# Side-chain swaps in a nanobody against a YlxR domain protein

Target, a YlxR domain-containing protein from Chloroflexota: MAATQPARRKHTPQRTCIVCRGQFDKRRLTRIVRTPDAGVLVDPTGKRNGRGAYLCDQPACWAKVIRHAGILNQALNAAVTEAELAAIAADPRRPTGSEVE

Starting nanobody: QVQLVESGGGLVQAGDSLRLACAASGITGSLIRMGWFRQAPGKEREYIARIFMIVDATYYADSVKGRYTISRDNAKNTAYLQMNSLKPEDTANYYCAAEVFRLSGNGGTLNDYWGQGTQVTVSS

Co-folded model of the target and the binder:
Amino acid sequence: MAATQPARRKHTPQRTCIVCRGQFDKRRLTRIVRTPDAGVLVDPTGKRNGRGAYLCDQPACWAKVIRHAGILNQALNAAVTEAELAAIAADPRRPTGSEVE
Amino acid sequence: QVQLVESGGGLVQAGDSLRLACAASGITGSLIRMGWFRQAPGKEREYIARIFMIVDATYYADSVKGRYTISRDNAKNTAYLQMNSLKPEDTANYYCAAEVFRLSGNGGTLNDYWGQGTQVTVSS
């Protein structure tokens, strides 16, 4: 009997959504980062320097972050401004939960 | 109170162009997105185009891609839909929609608003 070939080992990094606390493949998450020089912003490539937090693709999780800025403030040790929060809400990666989307 | 008013609809011939406008008033926060839907009699509403008001991003349905262009004027809180090469199947009520972010407590809310629509009729 030929032995079953094991799947090639692949690092599948997982991260925790700061809202629902679920663990997901990092590729399903959006990183929000506090940068040293540009404030708090969405980091679509995951490559920006700074303290990061991850948000899953569920519309309810995005809505909660937007409604409760304290979630990001605590996770990023930040004071997220209204303009920064509006830009997060306006990000095209925010999943559909609205008729306008 | 937020209101959306569409304008620019009408009766045109196939091959003509029209430009629709949607003006938002009463905004007490940040206008995040504006978009256009259409609904022909007896058909489901179709999301045809949207534009983001803070970042540079647009999206189009395949049915109108290449023929329609959405644009914005943030100073007027207005989105425009340029419709070229109109076909009889483009005949519909065209509705504007907008998403508004407002601060609420220690965060914000997202609210959706709809206009009353403007009729576009394309004769063959």
């Amino acid at each position: 009997m030929a032995a079953t070939q094991p799947a090639r080992r692949k690092h599948t990094p997982q991260r925790t959504c700061i809202v629902c606390r679920g663990q997901f493949d990092k590729r399903r998450l959006t990183r929000i980062v506090r940068t040293p020089d540009a404030g708090v912003l969405v980091d679509p490539t995951g490559k920006r320097n700074g303290r990061g937090a991850y948000l899953c693709d569920q519309p309810a999780c995005w809505a909660k972050v937007i409604r409760h800025a304290g979630i990001l403030n605590q996770a990023l040790n930040a004071a997220v401004t209204e303009a920064e929060l509006a830009a997060i809400a306006a990000d095209p990666r925010r999943p559909t939960g609205s008729e306008v989307e | 109170q937020v209101q959306l008013v569409e304008s620019g609809g009408g009766l045109v011939q196939a091959g003509d162009s029209l430009r629709l406008a949607c003006a938002a008033s009463g905004i007490t926060g940040s206008l995040i997105r504006m978009g256009w839907f259409r609904q022909a009699p007896g058909k489901e509403r179709e999301y045809i185009a949207r534009i983001f008001m803070i970042v540079d991003a647009t999206y189009y349905a395949d049915s109108v891609k290449g023929r329609y262009t959405i644009s914005r004027d943030n100073a007027k809180n207005t989105a425009y839909l340029q419709m070229n090469s109109l076909k009889p199947e483009d005949t519909a009520n065209y509705y504007c929609a907008a998403e508004v972010f407002r601060l609420s407590g220690n965060g914000g809310t997202l609210n959706d608003y709809w206009g009353q629509g403007t009729q576009v009729t394309v004769s063959s």

The site spans a helical target surface, around I66 to A69 and E82 to A90, and the tail from P92 to E101. The binder's CDR3 lies against the helices, CDR1 and CDR2 cover target A90 and P92, and charged and aromatic binder residues meet the tail.

All structures and outcomes here are model predictions, not experimental results. Numbering is sequential along each chain and follows no antibody scheme. Each candidate makes swaps in the working design, the best binder so far.

## 1. R50T+Y59Q+L103V+G108V

On this prediction, R50T+Y59Q+L103V+G108V would make binding weaker. In the starting design, binder R50 forms a salt bridge with target E101, L103 rests against target E82, and G108 makes a backbone hydrogen bond with target I66. Binder Y59 has no stable partner. The candidate cannot be placed reliably, so the responsible swap is unclear.

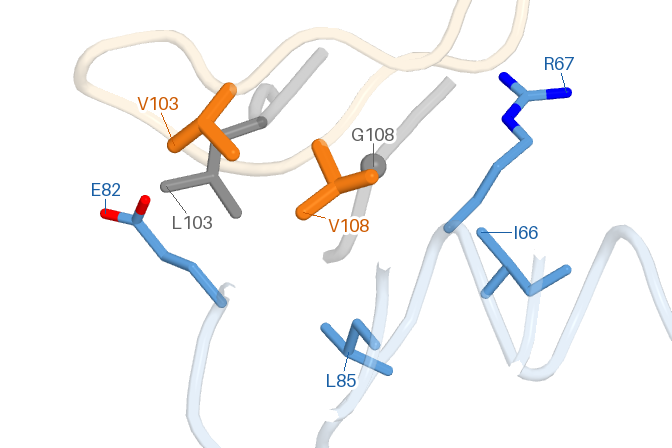
G108V and L103V near target I66, R67, E82 and L85, with old side chains gray, new ones orange and target residues blue. Only one of the repeated predictions is pictured each time, with dashes for its possible hydrogen bonds; the text goes by what most predictions agree on, which may be fewer bonds.

## 2. R33G+R50F+F101L+G108R

R33G+R50F+F101L+G108R likely disfavors complex formation strongly. It removes both arginines that pair with target E101, shrinks the side chain lying on target I66, L85 and A86, and adds bulk where the CDR3 backbone meets the target. Any of these could matter, but the model gives no dependable arrangement to inspect.

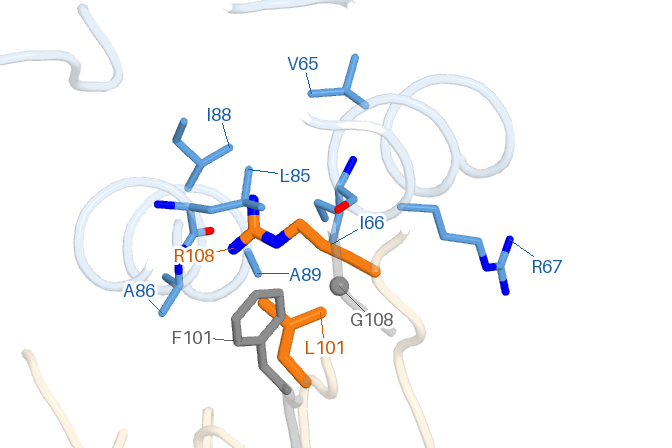
G108R and F101L, overlaid on the earlier design's pose, near target I66, R67, L85 and A86.

## 3. I32L+E99Q+S104R+G108E

With I32L+E99Q+S104R+G108E, predicted binding weakens sharply, and the starting design stays. Binder I32 originally touches target A90, binder E99 pairs with target R94, and binder S104 makes no lasting contact. Neutral glutamine cannot keep that salt bridge, and glutamate may crowd the backbone at 108, though the new pose is too uncertain to tell.

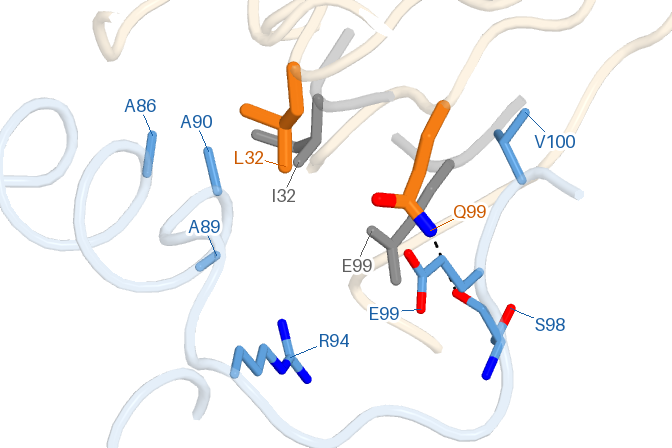
I32L and E99Q near target A89, A90 and R94.

## 4. F52Y

On this prediction, F52Y would make binding stronger, and it enters the working design. Phenylalanine at this CDR2 position lies against target P92; tyrosine keeps that contact and also reaches target A90. Aromatic rings pack well against proline, and the added hydroxyl plausibly extends the fit without disturbing it.

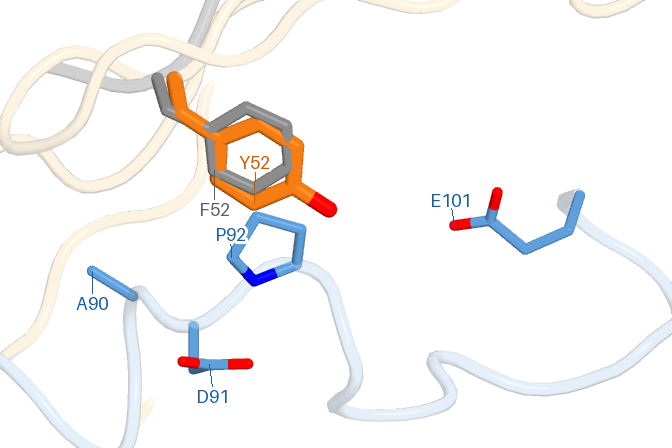
F52Y near target A90, D91 and P92.

## 5. R50P

R50P likely disfavors complex formation. The salt bridge from CDR2 to target E101 disappears, and proline finds no steady partner, although binder I32 gains contact with target A89. The lost charge pair is a reasonable explanation, but proline may also distort the strand leading into the loop. Arginine stays.

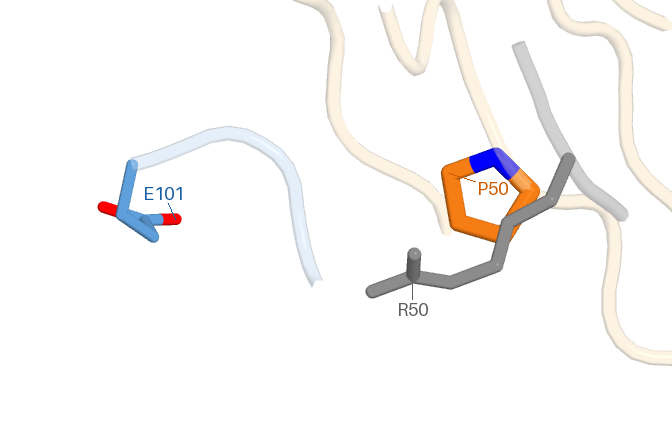
R50P near target E101.

## 6. R33G+F101L+L103H+L110A

With R33G+F101L+L103H+L110A, modelled binding weakens greatly. In the working design, R33 touches target T96, F101 covers target I66, L85 and A86, L103 meets target E82, and L110 leans on target R94. Trimming several side chains together probably strips away packing, but no trustworthy pose emerges to confirm it.

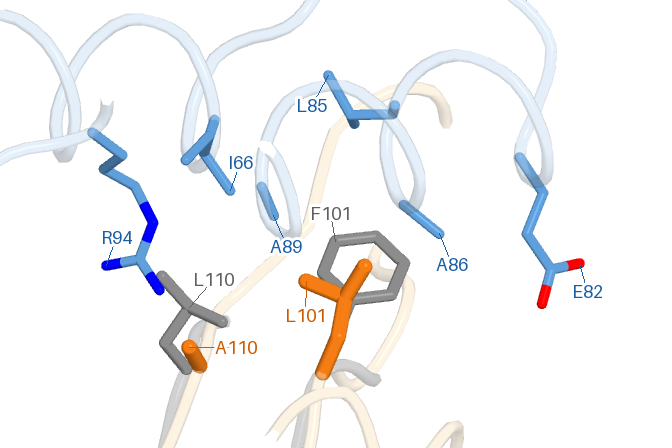
F101L and L110A, overlaid on the earlier design's pose, near target I66, L85, A86 and R94.

## 7. G107I

On this prediction, G107I would make binding much stronger, and it is carried forward. The CDR3 glycine only grazes target I66, R67, A69 and L85, and isoleucine merely brushes target R67 and H68.

Elsewhere, binder I32 gains packing on target A86 and A89, and binder R33 pairs with target E99. Binder G108 loses its hydrogen bond to target I66, and L110 leaves target R94. The isoleucine's own contacts do not explain so large a gain; its branched side chain may restrict a flexible loop and reseat the binder.

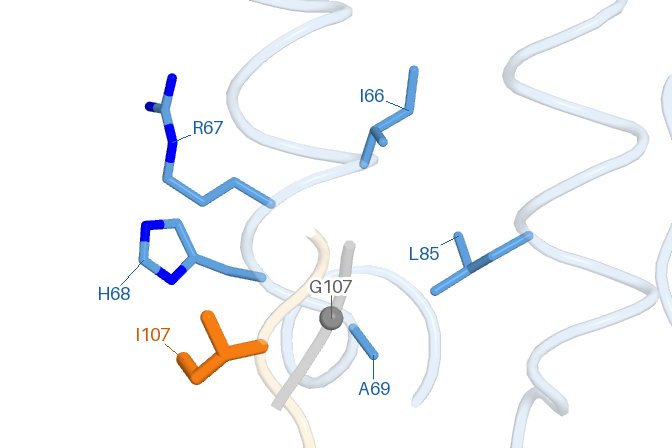
G107I near target I66, R67, H68, A69 and L85.

## 8. S30N+R33K+N106G+D112N

S30N+R33K+N106G+D112N likely favors complex formation, and all four swaps join the working design. In CDR1, serine 30 hardly reaches target E82 and A86, whereas asparagine packs against both and hydrogen-bonds to the glutamate. Binder K33 gives up arginine's contacts with target T96 and E99 and remains near the like-charged target R94.

In CDR3, G106 keeps the backbone bond to target A69, and N112 skims target V100. Binder I107 now rests on target R67, and framework F37 and Y47 on target E101. The new CDR1 contacts look helpful, but this candidate isolates no single swap.

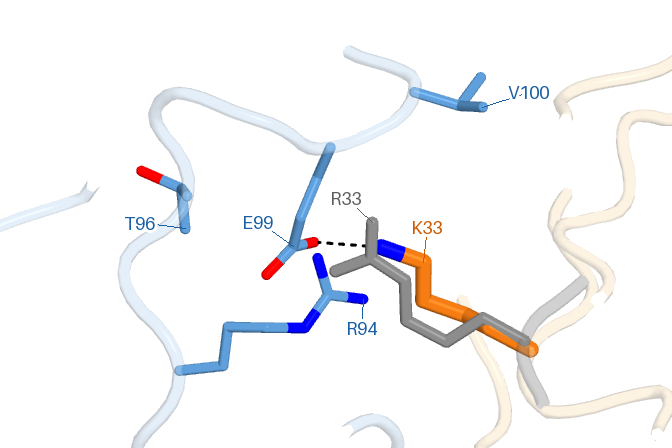
R33K near target R94, T96, E99 and V100.

## 9. G108V

With G108V, computed binding weakens sharply. Binder G108 now makes a backbone hydrogen bond with target R67, and valine trades it for side-chain packing on target I66 and R67. Binder F101 shifts from target E82 toward A89, and framework F37 and Y47 lose target E101. Glycine probably lets the backbones approach more closely than a branched residue can.

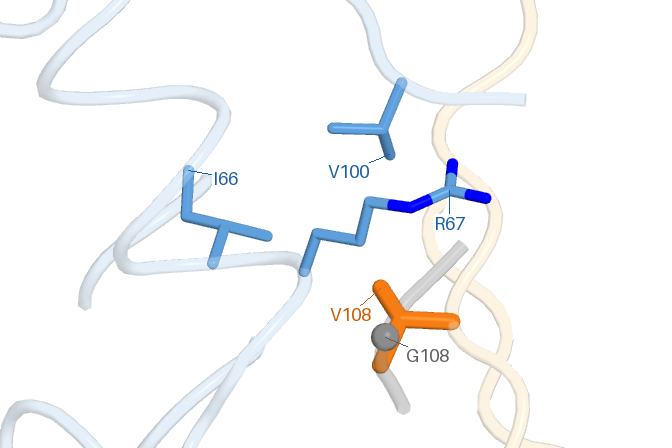
G108V near target I66, R67 and V100.

## 10. N30K+K33A+Y52F+F101I

On this prediction, N30K+K33A+Y52F+F101I would make binding much weaker. Binder K30 lies along target E82, A83 and A86 without asparagine's hydrogen bond, and binder I101 keeps target L85 and A86 but loses I66 and E82. Binder F52 retains tyrosine's partners. Alanine at 33 removes a positive charge near target R94, but binder R50 moves close to it instead. The losses at 30 and 101 are plausible causes, though not separable here.

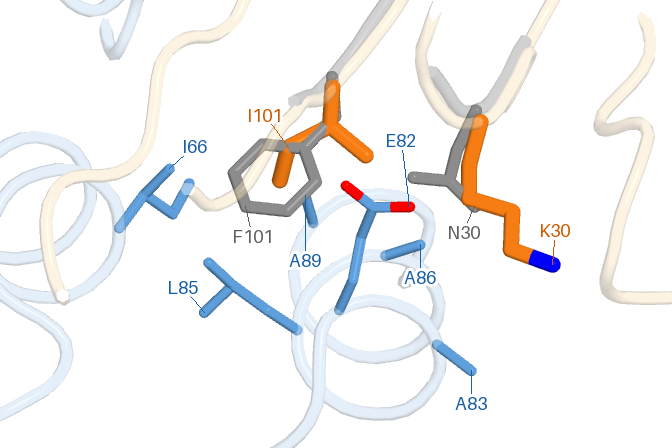
F101I and N30K near target I66, E82, A83, L85 and A86.

## 11. F101L

F101L likely disfavors complex formation. Leucine still sits on target L85 and A86 but no longer reaches target I66 or E82. Binder I54 also loses target A87, while G108 gains a backbone bond to target I66. Hydrophobicity alone seems insufficient at this CDR3 position: the phenyl ring spans both helices, which neither leucine nor the earlier isoleucine does.

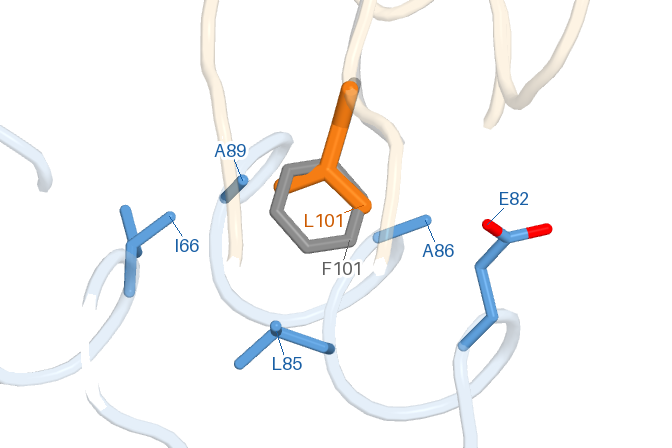
F101L near target I66, E82, L85 and A86.

## 12. I32F+R50K+A98G+G106M

With I32F+R50K+A98G+G106M, binding is expected to weaken greatly. Binder F32 still covers target A89 and A90, M106 keeps the backbone bond to target A69, and position 98 has no steady contact either way. Lysine at 50 fails to hold target E101 despite its charge, and binder I107 slips off target R67. Arginine's reach may matter, as may a looser CDR3 base with glycine at 98.

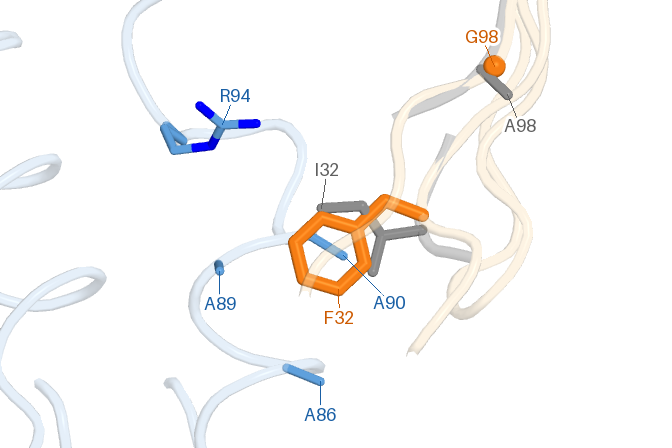
I32F and A98G near target A86, A89, A90 and R94.

## 13. N30L+I32R+Y52H+E99D

On this prediction, N30L+I32R+Y52H+E99D would make binding far weaker. With no reliable pose, only chemistry suggests why. Leucine's side chain cannot hydrogen-bond to target E82, arginine brings charge to nonpolar target A89 and A90, histidine offers target P92 a smaller ring, and aspartate has less reach toward target R94.

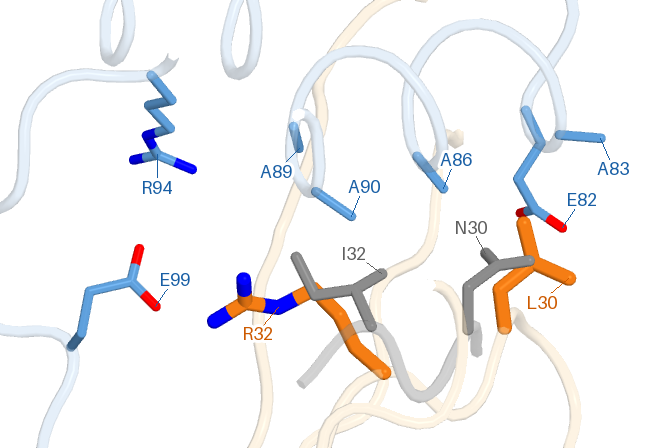
I32R and N30L near target E82, A86, A89 and A90.

## 14. N30D+F101L+R102W+G106N

N30D+F101L+R102W+G106N likely disfavors complex formation by a wide margin, and its placement is uncertain. It includes F101L, already unfavorable alone. It also puts a negative charge beside target E82 while removing binder R102, a positive residue at the edge of that contact, which may add repulsion. Asparagine at 106 supports the backbone bond to target A69 in the starting design, so it is a less obvious suspect.

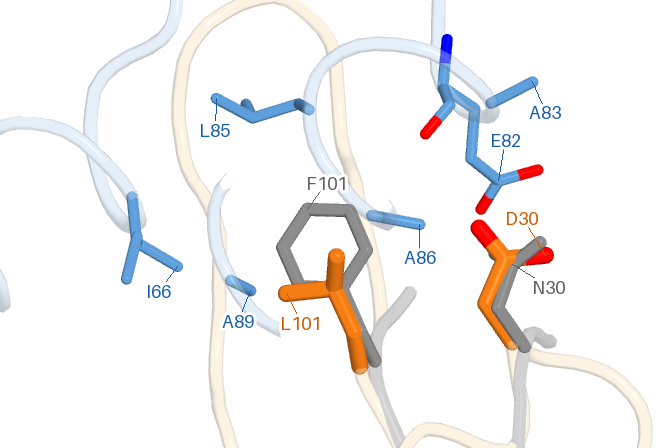
F101L and N30D, overlaid on the earlier design's pose, near target I66, E82, L85 and A86.

## 15. L110H

With L110H, predicted binding weakens. This CDR3 leucine now rests against target I66, and histidine does too. However, binder F37 loses target E101, and F101 exchanges target E82 for A89. A flat, polar ring is probably a poorer partner for the target's isoleucine than an aliphatic chain.

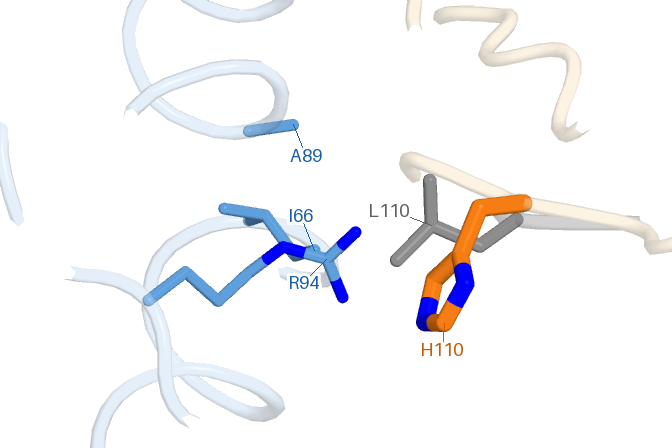
L110H near target I66, A89 and R94.

## 16. L110I

On this prediction, L110I would leave binding about the same, so leucine stays. Isoleucine preserves the nonpolar contact with target I66, which may be what this position mainly needs. Framework F37 and Y47 lose target E101, and binder E99 approaches the like-charged target E99, with no evident net cost.

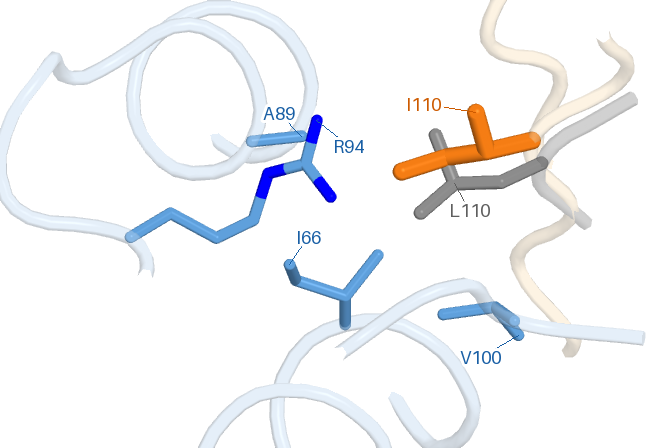
L110I near target I66, A89, R94 and V100.

## 17. A57W+E99D+L103K+G108E

A57W+E99D+L103K+G108E likely disfavors complex formation strongly. Beforehand, binder A57 just grazes target P92, binder E99 pairs with target R94, and L103 both packs on target E82 and bonds to it through the backbone. Lysine near target E82 and glutamate near target R67 look complementary, yet the model settles on no clear pose. Losing glycine at 108 is one plausible cause, given G108V.

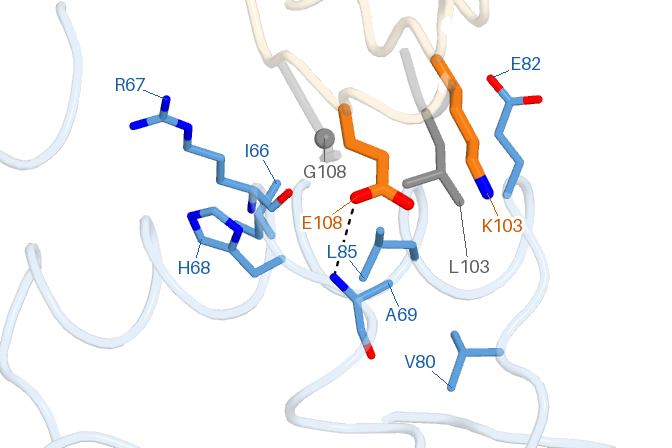
L103K and G108E near target I66, R67, E82 and L85.

## 18. N30S

With N30S, modelled binding weakens, so asparagine stays. Serine still hydrogen-bonds to target E82 but loses the packing against target E82 and A86. This reversal isolates one swap from candidate 8 and suggests that asparagine helps by filling space along the helix as well as by offering a polar group.

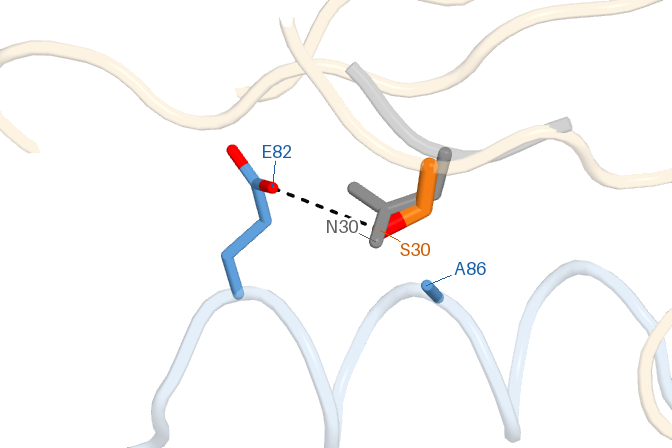
N30S near target E82 and A86.

## 19. L110V

On this prediction, L110V would make little difference to binding, and it is not carried forward. Valine only skims target I66 and R94. Binder Y52 gains target D91, while F37 and Y47 lose target E101. Close packing at 110 thus appears dispensable, and histidine's penalty more likely reflects its polarity or shape.

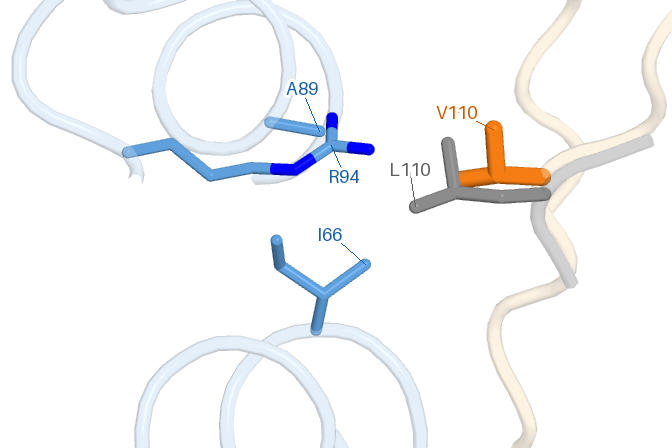
L110V near target I66, A89 and R94.

## The final design

The best design is candidate 8, which carries S30N+R33K+F52Y+N106G+G107I+D112N relative to the start. It is predicted to bind far better than the starting nanobody, with a confidently modelled interface.

Final sequence: QVQLVESGGGLVQAGDSLRLACAASGITGNLIKMGWFRQAPGKEREYIARIYMIVDATYYADSVKGRYTISRDNAKNTAYLQMNSLKPEDTANYYCAAEVFRLSGGIGTLNNYWGQGTQVTVSS

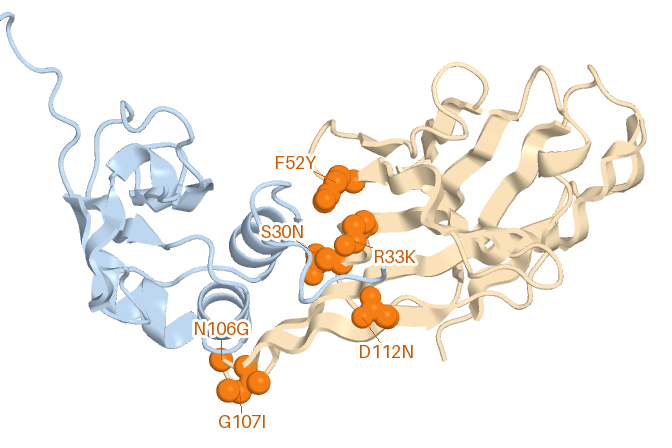
The whole final complex, with the target pale blue, the binder pale orange and side chains that differ from the start as orange spheres.

## What this target wants from a binder

The predictions favor a CDR3 fitted closely to the helices. That means phenylalanine at 101 to span target I66 and L85, isoleucine over glycine at 107, and glycine at 108 for a backbone bond to target R67. Position 110 accepts leucine, isoleucine or valine.

In the other loops, they favor asparagine at 30 against target E82 and A86, and tyrosine at 52 over target A90 and P92, with nonpolar I32 and I54 retained alongside. The tail is met by salt bridges from binder R50 to target E101 and from binder E99 to target R94, though the latter is never tested alone. Framework contacts with target E101 appear less essential.

The predictions argue against valine at 108, a smaller aliphatic residue at 101, proline at 50, serine at 30 and histidine at 110. They also disfavor replacing several established contacts at once, even when the new charges look complementary.